Biochemist: The target is a DUF3244 domain-containing protein from Flavobacteriaceae: MKFIVLLISLVTLLSCSRATEIIIDQALPGFKTLDIGIKNNTNTKFLRTEIVTSNGNLVFQQIEPNSYSNFYEISAIYSEVEITVQTANGYYSFLPSSYGEDTKVTQGNYYFEVSIEIPGNNLVVTRKSF

The starting nanobody is: ELQLVESGGGLVQAGGSLTVSCAASGRPISELATGWSRQAPGKERELVAGIYSDGVTKYADSVKGRFTISRDNAKNTLYLQMNSLKPEDTAMYYCAARVVGIPGGRPTPPFVYWGQGTQVTVSG

In silico complex, binder last:
Amino acid sequence: MKFIVLLISLVTLLSCSRATEIIIDQALPGFKTLDIGIKNNTNTKFLRTEIVTSNGNLVFQQIEPNSYSNFYEISAIYSEVEITVQTANGYYSFLPSSYGEDTKVTQGNYYFEVSIEIPGNNLVVTRKSF
Amino acid sequence: ELQLVESGGGLVQAGGSLTVSCAASGRPISELATGWSRQAPGKERELVAGIYSDGVTKYADSVKGRFTISRDNAKNTLYLQMNSLKPEDTAMYYCAARVVGIPGGRPTPPFVYWGQGTQVTVSG
């Protein structure tokens, strides 16, 4: 944290807003977190994507082809979750076969890589780490 | 760009209460994991309380039952209500938010935005 504190001190001069620095850093000491996003692994724009969680849906706005969404920080996720995607060509979904308690994670950096299975309305979904 | 501004610190007697606030701009805090950390002189910064984007909270053992983290998404503001304050709670309190960046089109492990801090001093 020495760099962060020093940089904050250096930036407080002359600003009408409080200085906040973008610092690549580890998780806060003693607190591990879980980051979740979507990788659109298709050539089709995702207009709206949702992950269904027990604490409500995570909504992702437009995700460009072959691109990552913004990320949410949540408390836990299973290896498979219900995901829905809207494209210009229709709605697609992935329904998990089960919610195995042994596949639940509470920390780490993950994304769901999402592809569209053709023909039909199904998604292929794989959880990956980064 | 996300900015975080703390306020509400001050001097309070042991056993007293105080609420500190963190006004955020540039990003809606409902999408972020946010929290409070504190640093006493000569000590490392420590997490006090966090709230995930899905609303789940976490607390350091030293503050459980005394401190409450909350947020008002409409005001884009994070709060820490501190009750039953002790001299050992004396510290600079910092608001923090975690962000996963996507430099060059790939996500990186998250980094932390910090506010400038607000001083809380508990006299015994």

Structural biologist: Every structure and outcome here is computed, with nothing measured in a laboratory.

Biochemist: Numbering each chain sequentially, binder Arg98 touches target Ala27, hydrogen-bonds to Thr33 and forms salt bridges with Asp35 and Glu73. Does p.Arg98Asn leave predicted binding better or worse?

Structural biologist: Far worse, by prediction. The mutant has no reliable pose, but asparagine is probably too short and polar to replace arginine's charge pairing or packing.

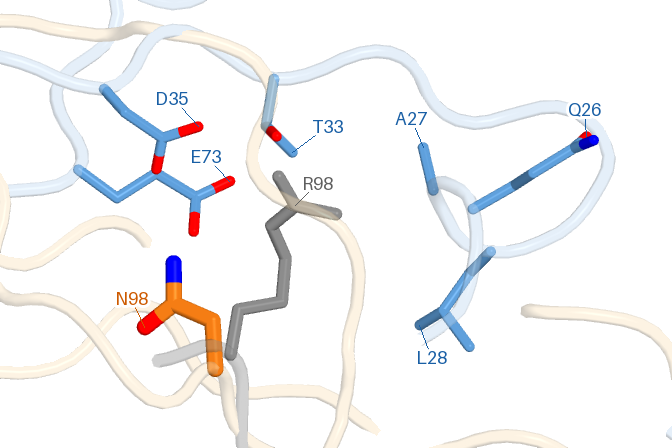
Here p.Arg98Asn is overlaid on the parent's pose, old side chain gray and new orange, with target Ala27, Thr33, Asp35 and Glu73 in blue. These views use one predicted model apiece and draw its polar contacts as dashes; the discussion ignores those that don't recur across predictions.

Biochemist: Binder Tyr113 rests against target Thr20 and Ile22. Characterise the effect of p.Tyr113Arg.

Structural biologist: Unfavourable: predicted binding suffers. The new contacts are uncertain, though this partly hydrophobic patch may prefer a ring to a charge.

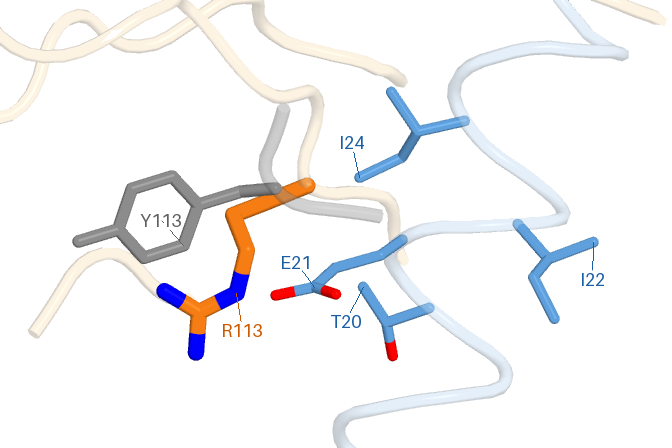
The p.Tyr113Arg site is shown with target Thr20 and Ile22.

Biochemist: Binder Asp54 touches target Asn55 and Ile74 and hydrogen-bonds to Ser75's side chain and backbone. Would p.Asp54Ile help or hurt?

Structural biologist: It is predicted to hurt badly, leaving no dependable pose. Isoleucine's branched, nonpolar side chain may fit poorly beside those polar groups.

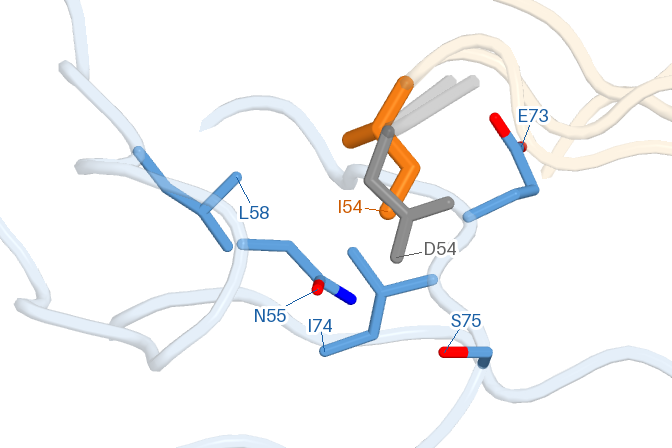
Target Asn55, Ile74 and Ser75 appear around p.Asp54Ile.

Biochemist: Binder Ala33 contacts target Glu73, and binder Pro110 contacts target Asp35. Is modelled binding diminished with p.Ala33Asn plus p.Pro110Glu?

Structural biologist: Yes, computed binding is diminished, and the pose is unclear. Glutamate might repel target Asp35, but neither substitution can be blamed alone. The starting design remains the parent.

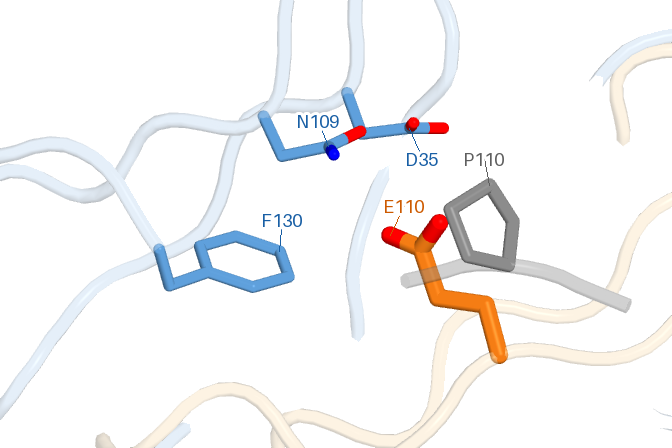
The p.Pro110Glu substitution is overlaid on the parent's pose near target Asp35, Asn109 and Phe130.

Biochemist: Binder Ser53 hydrogen-bonds to target Glu73's backbone through both its backbone and its hydroxyl. Is weaker binding predicted for p.Ser53Gly?

Structural biologist: No, better binding is expected, and this becomes the parent. The backbone bond survives without the hydroxyl, although binder Val100 loses target Phe71 and Phe130, and binder Pro107 loses target Tyr68. Those losses don't explain the gain; perhaps glycine lets the backbones pair more comfortably.

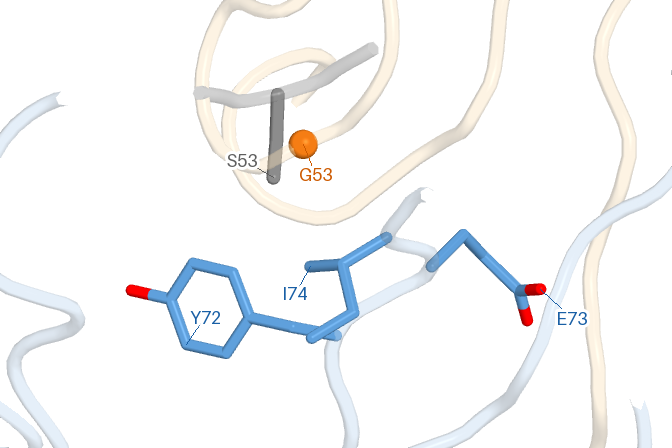
Target Tyr72, Glu73 and Ile74 are drawn beside p.Ser53Gly.

Biochemist: Binder Ala33 now touches target Phe31 and Glu73. Is p.Ala33Lys better or worse than the parent?

Structural biologist: Far worse in predicted binding, with no trustworthy pose. Despite the nearby acid, lysine may simply be too large, which would also fit the earlier asparagine mutant.

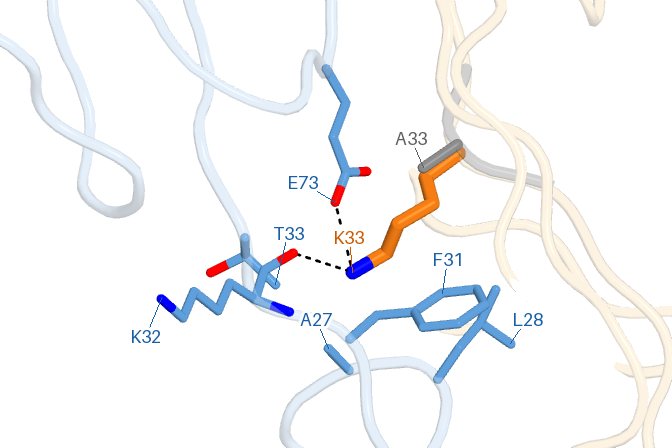
The p.Ala33Lys site is shown with target Phe31 and Glu73.

Biochemist: Binder Thr34 only grazes target Phe31. What is the effect of p.Thr34Ala?

Structural biologist: Neutral: modelled binding is about the same, so the parent stays. Alanine just brushes target Leu28 and Phe31, suggesting that this side chain contributes little.

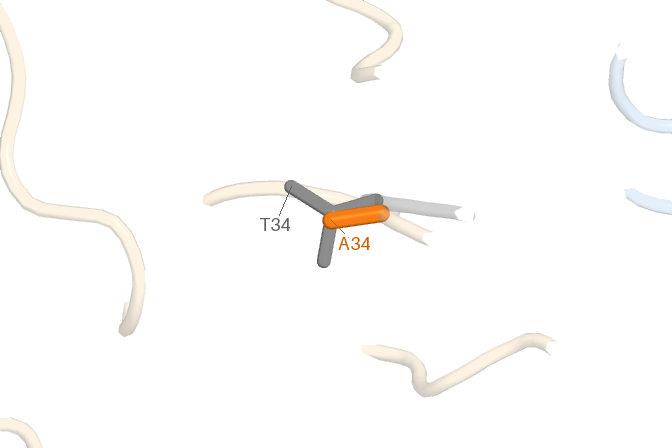
The p.Thr34Ala site has no target residue near enough to draw.

Biochemist: In the binder's CDR3 loop, Val99 scarcely reaches target Glu73, and Pro103 has no consistent target contact. Would p.Val99Ala with p.Pro103Arg help or hurt?

Structural biologist: Help, the predictions say, and both are carried forward. Neither gains contacts itself, but binder Val100 regains target Phe71 and Phe130, and binder Pro107 regains target Tyr68. The loop may settle differently, though the two substitutions' effects cannot be separated.

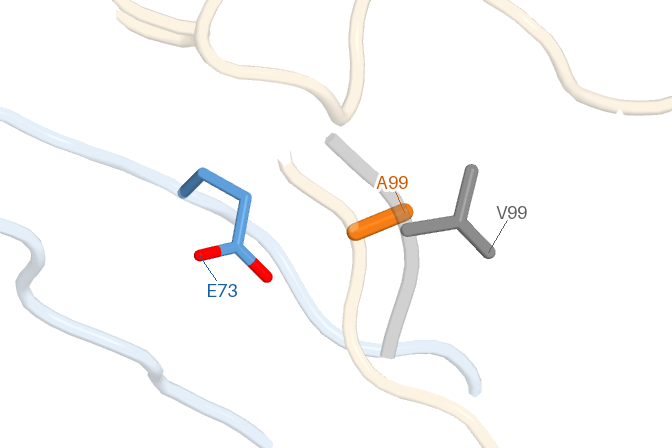
Target Glu73 is drawn beside p.Val99Ala.

Biochemist: In this parent, binder Arg98 contacts only target Thr33. Is computed binding diminished in the p.Arg98Ile mutant?

Structural biologist: No, predicted binding is enhanced, making this the parent. Isoleucine nestles against target Ile24, Phe31 and Thr33, while binder Pro110 gains target Thr20 and binder Val112 gains target Ile23. It probably fills a hydrophobic patch that arginine suits less well and small, polar asparagine cannot fill.

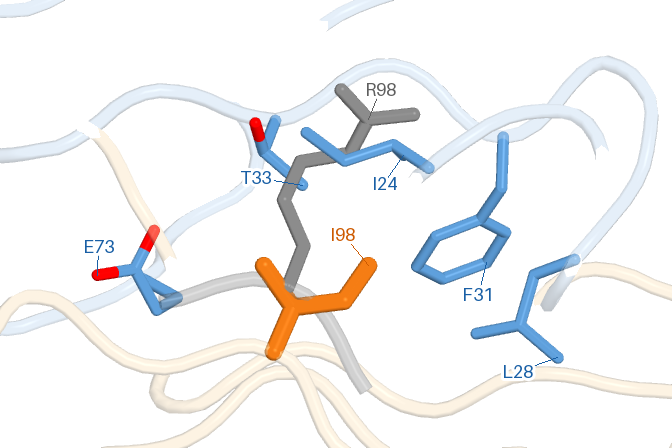
Target Ile24, Phe31 and Thr33 appear around p.Arg98Ile.

Biochemist: Binder Val100 touches target Asp35, Phe71 and Phe130, and its backbone hydrogen-bonds to Glu73. Would one expect p.Val100Trp to bind less well?

Structural biologist: No, one would expect better binding, and it becomes the parent. Tryptophan keeps the backbone bond, lies against target Asn70 and Phe71, and hydrogen-bonds to Phe71's backbone. Binder Arg45 and Tyr52 gain target Pro29 and Thr33 respectively, while binder Asp54 loses its bonds to target Ser75. The broad ring and its hydrogen-bond donor plausibly outweigh that loss.

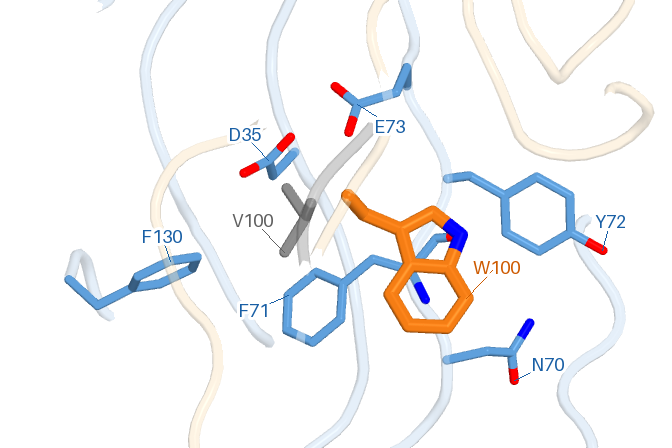
The p.Val100Trp site is shown with target Asn70, Phe71 and Glu73.

Biochemist: Binder Ala99 hardly meets target Glu73. Tell me whether p.Ala99Phe leaves predicted binding better or worse.

Structural biologist: Far worse, as modelled. Phenylalanine still only skims target Glu73. Binder Ile98 loses target Phe31, and binder Trp100 trades target Asn70 and the Phe71 hydrogen bond for Thr20 and Asp35. Bulk here seems to displace both neighbours.

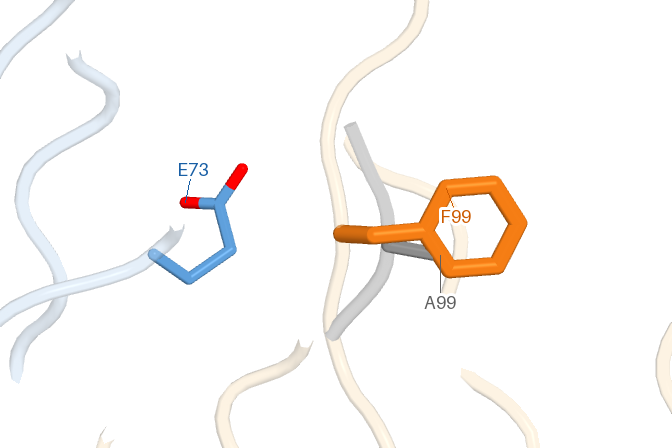
Target Glu73 is drawn beside p.Ala99Phe.

Biochemist: Binder Ile98 now touches target Ile24, Phe31, Thr33 and Glu73. Characterise the reversion p.Ile98Arg.

Structural biologist: Strongly unfavourable for predicted binding. Arginine forms salt bridges with target Asp25 and Glu73 and hydrogen-bonds to Thr33, but gives up Ile24 and Phe31. Those polar bonds apparently cannot repay the lost hydrophobic packing and the cost of burying a charge.

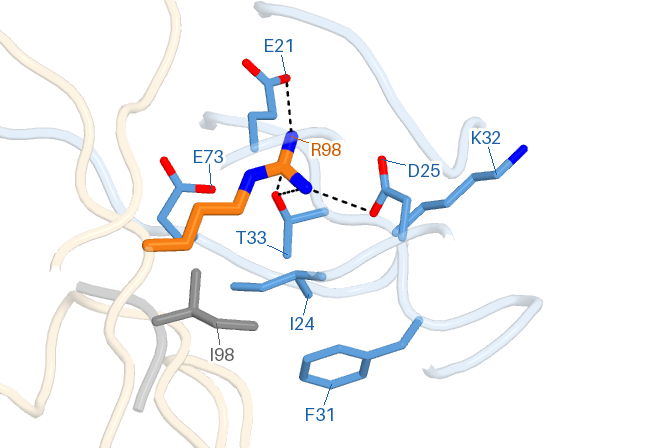
Target Ile24, Asp25, Phe31, Thr33 and Glu73 appear around p.Ile98Arg.

Biochemist: Binder Trp100 lies against target Asn70 and Phe71. Would p.Trp100Asp help or hurt?

Structural biologist: It is predicted to hurt greatly, and no convincing pose emerges. Aspartate lacks the nonpolar surface of valine or tryptophan, and target Asp35 and Glu73 may repel it.

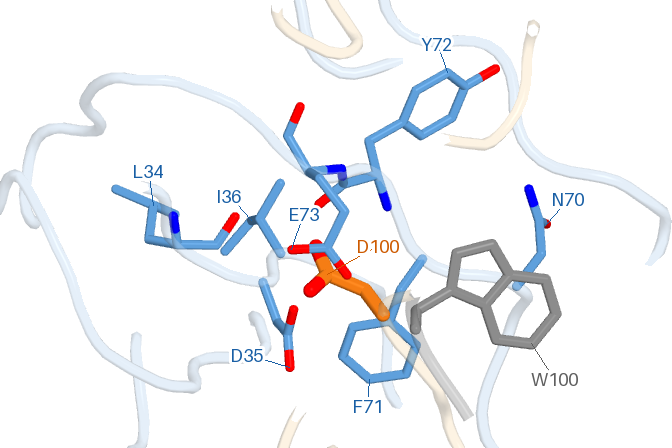
The p.Trp100Asp substitution is overlaid on the parent's pose near target Asp35, Asn70, Phe71 and Glu73.

Biochemist: Binder Ile51 makes only glancing contact with target Phe31. Does p.Ile51Val diminish modelled binding?

Structural biologist: No, computed binding is about equal, and the parent is retained. Valine's contact is just as marginal, so trimming one carbon probably matters little.

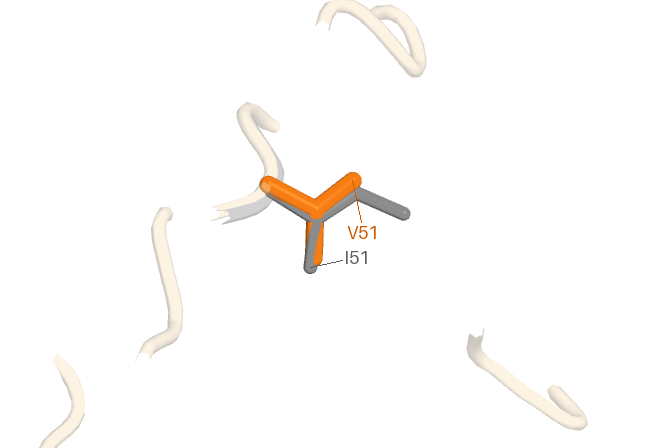
The p.Ile51Val site has no target residue near enough to draw.

Biochemist: Binder Gly53 pairs with target Glu73's backbone, while binder Ile98 sits against target Ile24, Phe31, Thr33 and Glu73. Would weaker binding be expected from p.Gly53Ser with p.Ile98Arg?

Structural biologist: Yes, much weaker binding is predicted. Serine restores its extra bond to target Glu73's backbone; arginine bonds to target Thr33 and pairs with Asp35 and Glu73. Binder Trp100 shifts from target Asn70 towards Asp35 and Asn109. Arginine alone already carries a large predicted penalty, so serine's share is unclear.

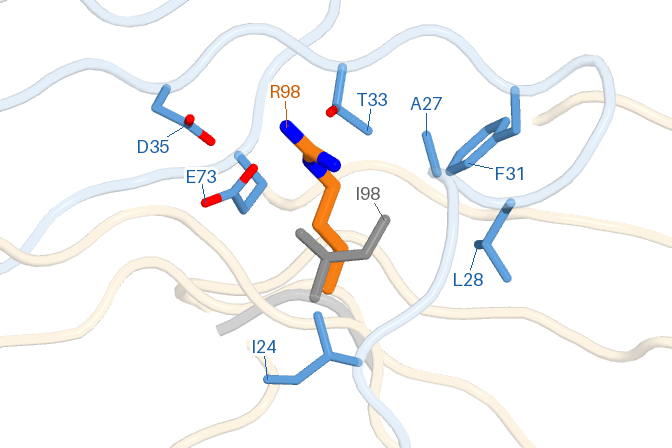
This mutant's p.Ile98Arg site is shown with target Thr33, Asp35 and Glu73.

Biochemist: Binder Pro107 sits against target Tyr68, Phe71 and Phe130. Is p.Pro107Trp expected to bind better or worse?

Structural biologist: Far worse, by prediction. Tryptophan keeps target Phe71 and Phe130 and hydrogen-bonds to Asn109, but loses Tyr68, while binder Trp100 loses target Asn70. Compact, rigid proline probably fits this aromatic cluster and holds the loop's shape.

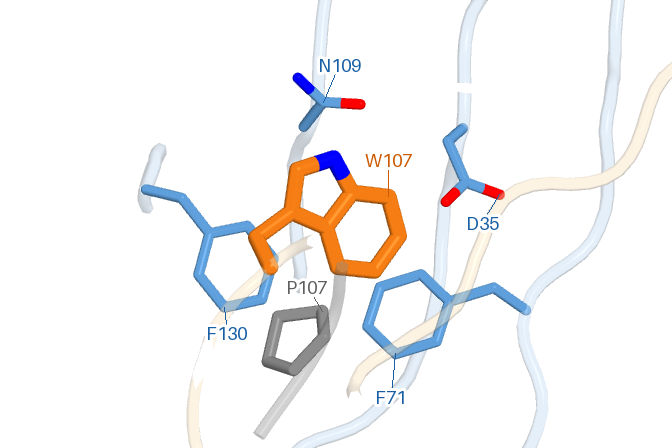
The p.Pro107Trp site, with the parent overlaid on the mutant's pose, appears beside target Phe71, Asn109 and Phe130.

Biochemist: Which design comes out best overall?

Structural biologist: The one combining p.Ser53Gly, p.Arg98Ile, p.Val99Ala, p.Val100Trp and p.Pro103Arg. Its interface is confidently modelled, and its predicted binding is far better than the starting design's.

Its sequence is: ELQLVESGGGLVQAGGSLTVSCAASGRPISELATGWSRQAPGKERELVAGIYGDGVTKYADSVKGRFTISRDNAKNTLYLQMNSLKPEDTAMYYCAAIAWGIRGGRPTPPFVYWGQGTQVTVSG

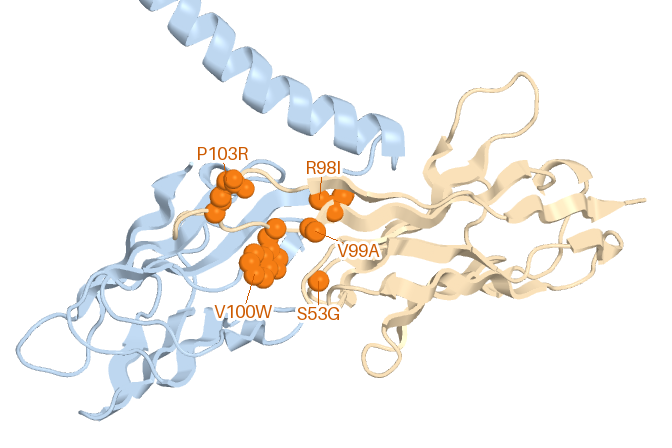
The whole final complex shows the target in pale blue and the binder in pale orange, with side chains that differ from the start as orange spheres.

Biochemist: What does this target want from a binder?

Structural biologist: The predictions favour hydrophobic packing from CDR3: isoleucine at binder position 98 against target Ile24 and Phe31, tryptophan at 100 against target Asn70 and Phe71, and proline at 107 against target Tyr68, Phe71 and Phe130. They also favour glycine at binder position 53, paired with target Glu73's backbone, small residues at 33 and 99, and keeping binder Asp54 and Tyr113.

They disfavour arginine or asparagine at binder position 98, an acid at 100, isoleucine at 54, arginine at 113, and bulk at 33, 99 or 107. Extra salt bridges and hydrogen bonds do not appear to compensate for disturbed packing.